# Mutations in a nanobody against a plant ubiquitin-like protein

The target is a ubiquitin-like domain-containing protein from Mesangiospermae.

Target sequence: MIEVVLNDRLGKKVRVKCNDDDTIGDLKKLVAAQTGTRADKIRIQKWYTIYKDHITLKDYEIHDGMGLELYYN

Starting nanobody, numbered sequentially along the chain: AVQLQASGGGFVQPGGSLRLSCAASGFTFRNLYSGWFRQAPGKEREFVSSITSGGSFTNYADSVKGRFTISRDNSKNTVYLQMNSLRAEDTATYYCAKPVEDYYGNEEEYWGQGTQVTVSS

Here is the predicted structure of the unmutated complex.
């Protein structure tokens, strides 16, 4: 169980508890549920890497407390 | 003192190869990524490649996919860029960079000195 911090362009922070075995797609579903948005409208990225839905948080080496960039399409 | 030292640039003919190195020292914070960037005269700096700190994920600009390979040797705190099948368009100053989190959770970017790569017949 890790917690990631998603920062949107307006400075709003979304804190999400998840597992490092979750995919980015799973993370987007958690973010969508918590924010009342649609998972297919969410883009998550960090430092020149736009995270792809089918890859796990573990494979991207996303760690507990890591700040991620949140965009809505 | 945090230092990034890029090296390995030079002159090479089209179709040739070079290996760039970026040695890091003085880092006591959590590494997120290491990356290579390049800038040709009169152009904006562009992303070339990146690697996660554990090496489990790599990313490449479309213009270099299949020709360039990023790698790392964590025992030496060194990131490499193997550049094969070089073209005139690859001529640029190459920079390495690292985003890190400090002890207070602040994110910072550190940039090395550039190393010149010139591809010419």
């Amino acid at each position: 169980m890790i917690e990631v911090v998603l920062n949107d362009r307006l400075g709003k922070k979304v804190r999400v508890k998840c597992n490092d075995d979750d995919t980015i797609g799973d993370l987007k579903k958690l973010v969508a549920a918590q924010t009342g948005t649609r998972a297919d409208k969410i883009r998550i990225q960090k430092w020149y890497t736009i995270y792809k839905d089918h890859i796990t948080l573990k494979d991207y080496e996303i760690h507990d407390g890591m700040g991620l960039e949140l965009y809505y399409n | 003192a945090v230092q990034l030292q890029a090296s390995g640039g030079g002159f090479v003919q089209p179709g040739g190869s070079l290996r760039l190195s970026c040695a890091a020292s003085g880092f006591t914070f959590r590494n997120l990524y290491s990356g290579w960037f390049r800038q040709a005269p009169g152009k904006e700096r562009e992303f070339v490649s990146s690697i996660t700190s554990g090496g489990s994920f790599t990313n490449y600009a479309d213009s270099v996919k299949g020709r360039f390979t990023i790698s790392r040797d964590n025992s030496k705190n060194t990131v490499y860029l193997q550049m094969n099948s070089l073209r005139a368009e690859d001529t640029a100053t190459y920079y390495c960079a690292k985003p890190v989190e400090d002890y207070y959770g602040n994110e910072e970017e550190y940039w090395g000195q550039g190393t010149q790569v010139t591809v010419s017949s």

No experiment stands behind the structures or binding outcomes described here; all are computed predictions.

## Step 1: G55D

The first mutation places aspartate at G55 in the binder's CDR2, where the backbone hydrogen-bonds to target E61. Relative to the starting design, G55D probably binds worse. The backbone bond survives, so the cost may come from bringing a negative charge near E61 or from losing glycine's conformational freedom. The starting design remains the reference, meaning the best design so far, on which each new mutation is made.

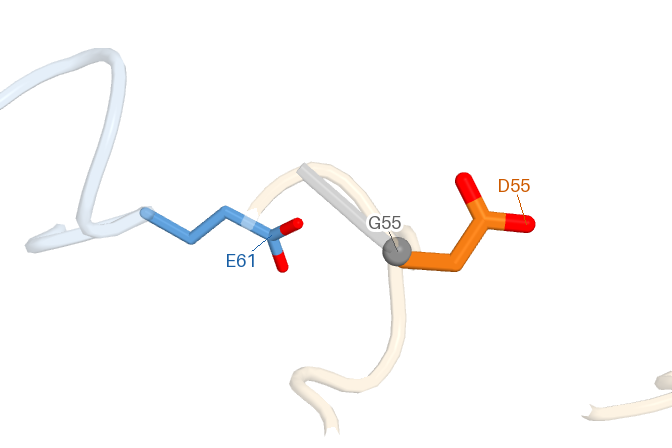
G55D and target E61, with the old side chain in gray, the new one in orange and the target in blue. Here and below, any dashes link polar atoms that lie close in one sampled model; the description keeps to bonds found in a majority of the models.

## Step 2: G54K

The neighbouring binder residue, G54, also bonds to target E61 through its backbone. For G54K, the predicted outcome is a gain of affinity. Lysine keeps that bond and adds side-chain packing against E61. Its positive charge may also suit this acidic patch, although no salt bridge appears. G54K is carried into the reference.

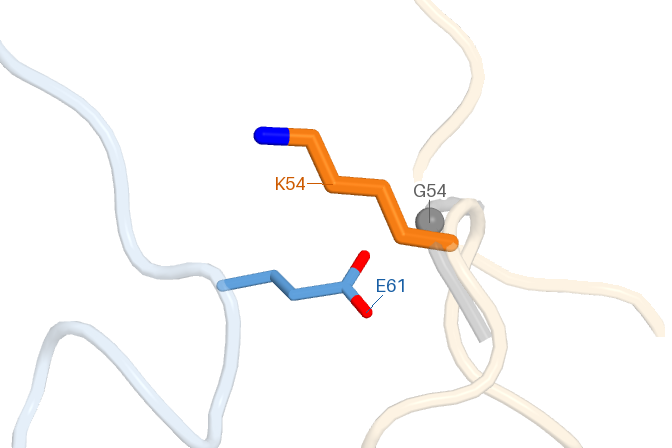
G54K beside target E61.

## Step 3: P99L

In CDR3, binder P99 rests against target W47. As a result of P99L, affinity is predicted to rise. Leucine contacts the same tryptophan, and its larger, more adaptable hydrophobic side chain may fit the indole ring better; release of proline's backbone constraint could also contribute. The reference becomes G54K/P99L.

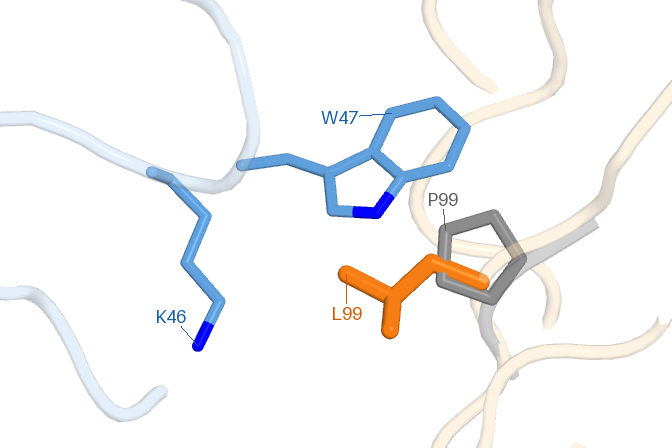
P99L with target K46 and W47.

## Step 4: K54Y

Tyrosine now replaces binder K54, which packs against target E61 and bonds to it through the backbone. Judged against the reference, the modelled effect of K54Y is about neutral. Tyrosine preserves both contacts, which suggests that having a side chain to lay against E61 matters more here than having a positive charge. The reference keeps K54.

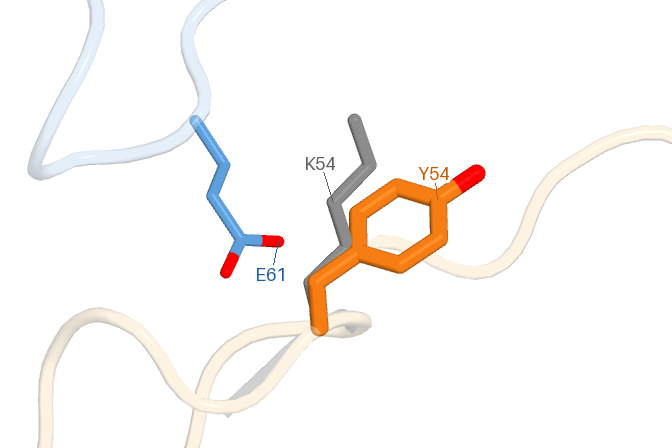
K54Y beside target E61.

## Step 5: A97Y

Binder A97, a small CDR3 residue touching target W47, is changed to tyrosine. Relative to the reference, A97Y is expected to bind far worse. Y97 still meets W47, but binder Y33 and S50 both lose their packing against it. The large ring probably disrupts the fit of the surrounding residues around the tryptophan. Alanine is retained.

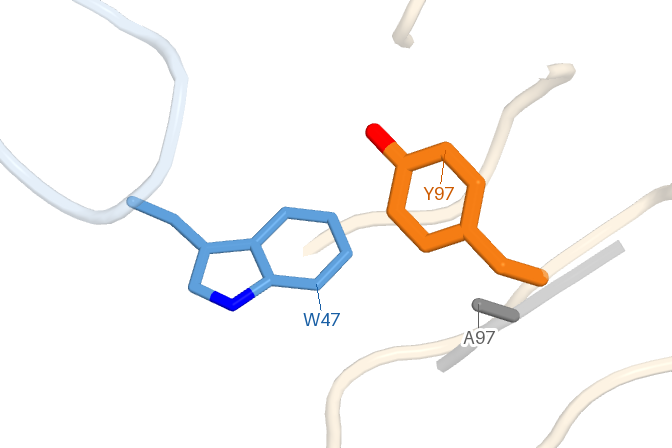
A97Y with target W47.

## Step 6: F57T

The ring of binder F57, in CDR2, lies against target T49, I55 and Y60. For F57T, the prediction is essentially no change in affinity. Of these contacts threonine keeps only Y60, but it adds a hydrogen bond to the backbone of target D59, which plausibly offsets the lost packing. F57 stays in the reference.

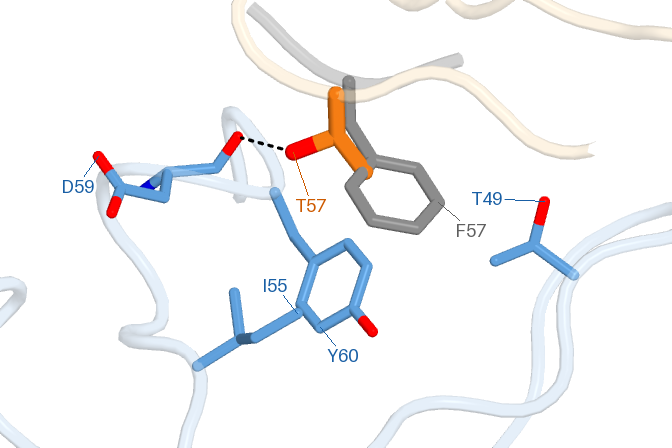
F57T among target T49, I55, D59 and Y60.

## Step 7: S56R

Binder S56 hydrogen-bonds to the backbone of target D59, and engages target E61 through packing and through both backbone and side-chain hydrogen bonds. With S56R, predicted affinity is neither appreciably gained nor lost. Arginine gives up the side-chain bond to E61 but keeps the other E61 contacts. It trades the D59 backbone bond for a salt bridge and packing with that residue, and bonds to the backbone of target K58. These exchanges appear to balance, and the reference keeps S56.

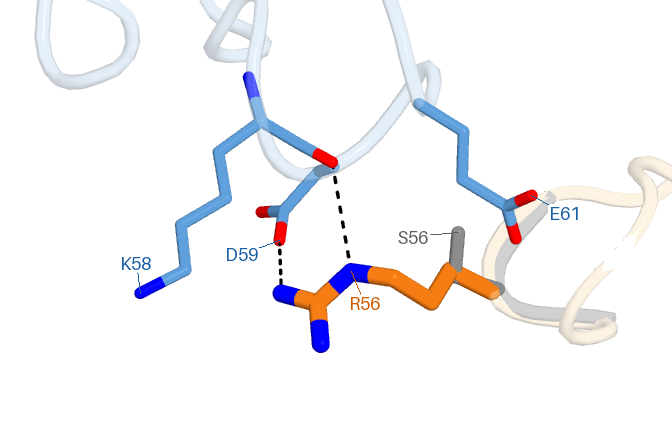
S56R with target K58, D59 and E61.

## Step 8: E101N

In the reference, E101 of the binder's CDR3 forms a hydrogen bond with target H63. The computed effect of E101N on binding is a reduction. Asparagine hardly reaches H63, suggesting that the bond depends on glutamate's length, its charge or both. The mutation is not carried forward.

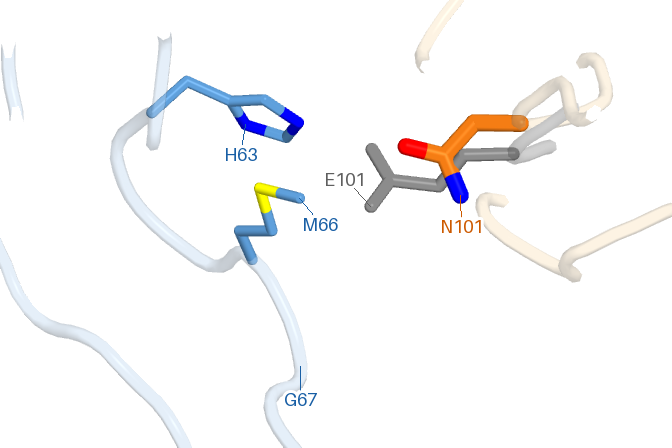
E101N with target H63, M66 and G67.

## Step 9: G55H

This step returns to binder G55 and its backbone bond to target E61, substituting histidine. Compared with the reference, G55H is predicted to bind far worse. The backbone bond again persists, while binder S50 loses contact with target W47. Because both an acidic and a largely neutral side chain are unfavourable, charge repulsion alone is an unlikely explanation. More probably the CDR2 turn needs glycine's small size or flexibility, and G55 is kept.

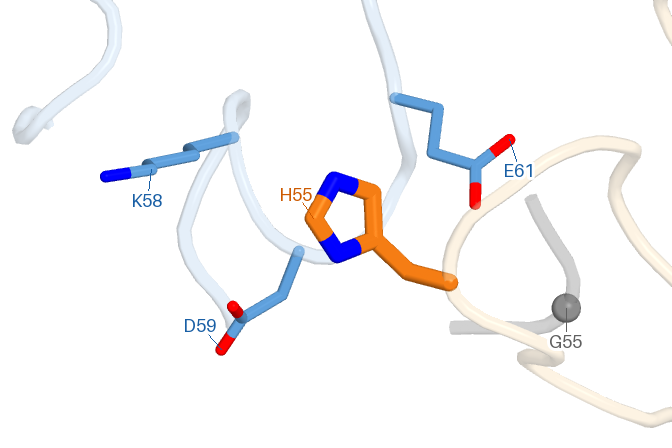
G55H with target K58, D59 and E61.

## Step 10: E101H

Histidine is next placed at binder E101, the hydrogen-bond partner of target H63. The predicted outcome is a large loss of affinity. Like asparagine, histidine makes only marginal contact with H63, supporting the inference that the carboxylate is the useful feature. The contacts do not explain why this loss is the greater of the two. E101 remains.

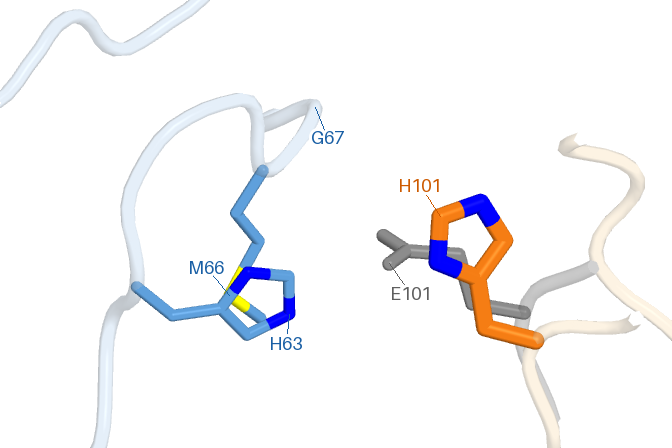
E101H with target H63, M66 and G67.

## Step 11: T52I

Binder T52, in CDR2, both hydrogen-bonds to target E61 and packs against it. As a result of T52I, affinity is expected to fall. Isoleucine touches target Y60 and E61 but has no hydroxyl to make the bond. Binder G55 and S56 also lose their backbone bonds to E61, and S56 its packing there. Threonine therefore seems to help organise the loop around the glutamate, and it is retained.

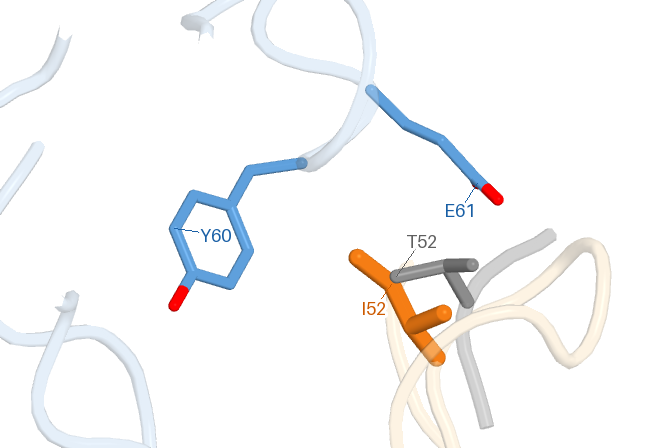
T52I beside target Y60 and E61.

## Step 12: S50R

Arginine replaces binder S50, a small residue lying against target W47. Judged against the reference, the modelled effect is a large reduction in binding. R50 still contacts W47 and gains packing and a hydrogen bond with target T49, while binder F57 loses its own T49 contact. The new interactions probably cannot repay the cost of fitting a long, charged side chain into a confined site. The reference is unchanged.

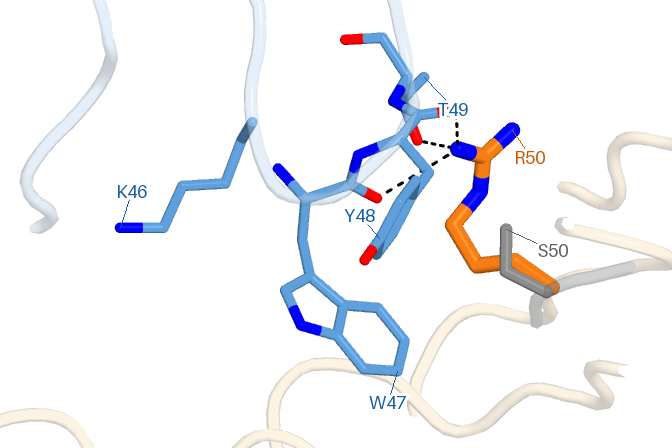
S50R with target K46, W47, Y48 and T49.

## Step 13: E109I

Binder E109, in CDR3, contributes both a hydrogen bond and packing to target W47. Relative to the reference, E109I is predicted to bind about the same. Isoleucine keeps only the packing, so either the bond is worth little or hydrophobic contact makes up for it. E109 stays.

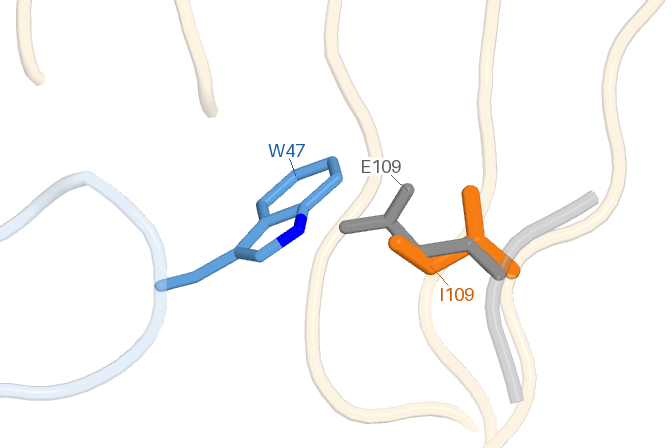
E109I beside target W47.

## Step 14: T52Y

Binder T52, with its hydrogen bond and packing to target E61, is now changed to tyrosine. The prediction for T52Y is a large loss of affinity. Tyrosine still packs against E61 but bonds to its backbone instead. Meanwhile binder S53 loses its backbone bond to E61, and S56 loses both of its hydrogen bonds to that residue. As with isoleucine, a bulkier residue appears to disturb the surrounding network, even when it offers a hydroxyl. T52 is kept.

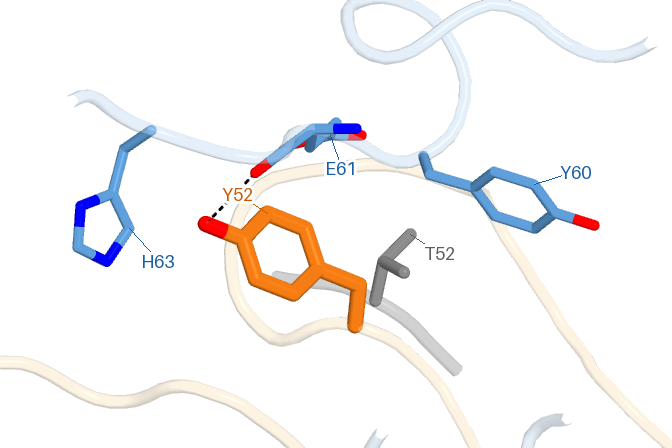
T52Y with target Y60, E61 and H63.

## Step 15: L99N

Binder L99, which lies against target W47, is replaced by asparagine, of similar size but polar. As a result, predicted affinity drops. N99 still touches W47, so the difference probably lies in how well a nonpolar surface suits the indole. This also suggests that the benefit of P99L involves more than removing proline. The reference keeps leucine.

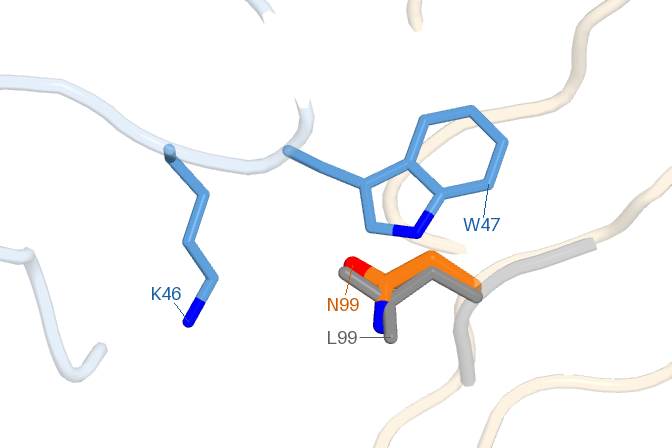
L99N with target K46 and W47.

## Step 16: E109D

E109D shortens the binder glutamate that bonds to and packs against target W47. Its computed effect on binding is roughly neutral. Aspartate keeps the hydrogen bond and loses the packing, while elsewhere binder L32 gains contact with target M66. Taken with E109I, this suggests that neither contact at position 109 is individually essential. The mutation is not adopted.

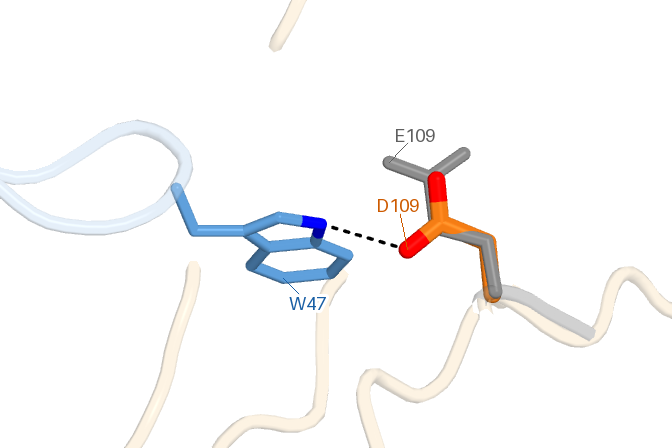
E109D beside target W47.

## The final design and what the target favours

The best design is G54K/P99L. It is predicted to bind far better than the starting nanobody, and its interface is modelled with confidence.

Final sequence: AVQLQASGGGFVQPGGSLRLSCAASGFTFRNLYSGWFRQAPGKEREFVSSITSKGSFTNYADSVKGRFTISRDNSKNTVYLQMNSLRAEDTATYYCAKLVEDYYGNEEEYWGQGTQVTVSS

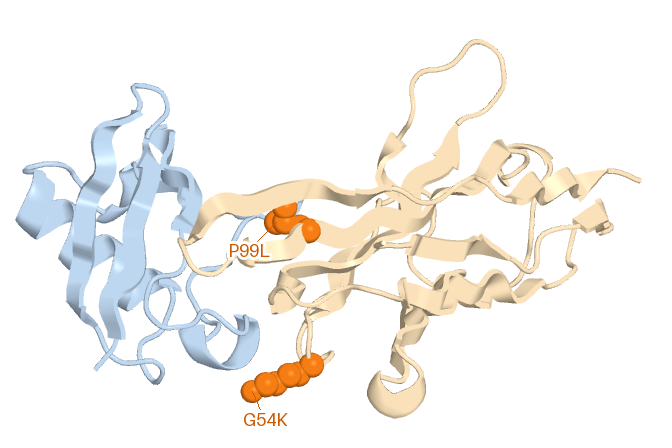
The final complex, with the target in pale blue, the binder in pale orange and the G54K/P99L side chains as orange spheres.

The predictions favour a binder built around two target residues, E61 and W47. Target E61 is held by hydrogen bonds from binder residues 52 to 56, many of them from the backbone, so the shape of this loop appears central. The preferred residues are a small, hydrogen-bonding threonine at 52, glycine at 55 and, at 54, a side chain able to pack against E61, with lysine and tyrosine serving about equally. Positions 56 and 57 tolerate the replacements tried, which exchange old contacts for new ones.

Target W47 is surrounded by binder Y33, F37, S50, A97, L99 and E109. Here the predictions favour hydrophobic leucine at 99 and small residues at 50 and 97, whereas 109 accepts glutamate, aspartate or isoleucine. They also favour glutamate at binder 101, within reach of target H63. Other modelled contacts remain untested, including binder F37, F47 and N59 with target Y48, binder R30 with target H63, and the salt bridge from binder E107 to target K46.

The changes to avoid, on these predictions, are bulk at binder positions 50, 52 and 97, a side chain at 55, a polar residue at 99 and loss of the glutamate at 101. A new contact is unlikely to help if making it pulls neighbouring residues away from target E61 or W47.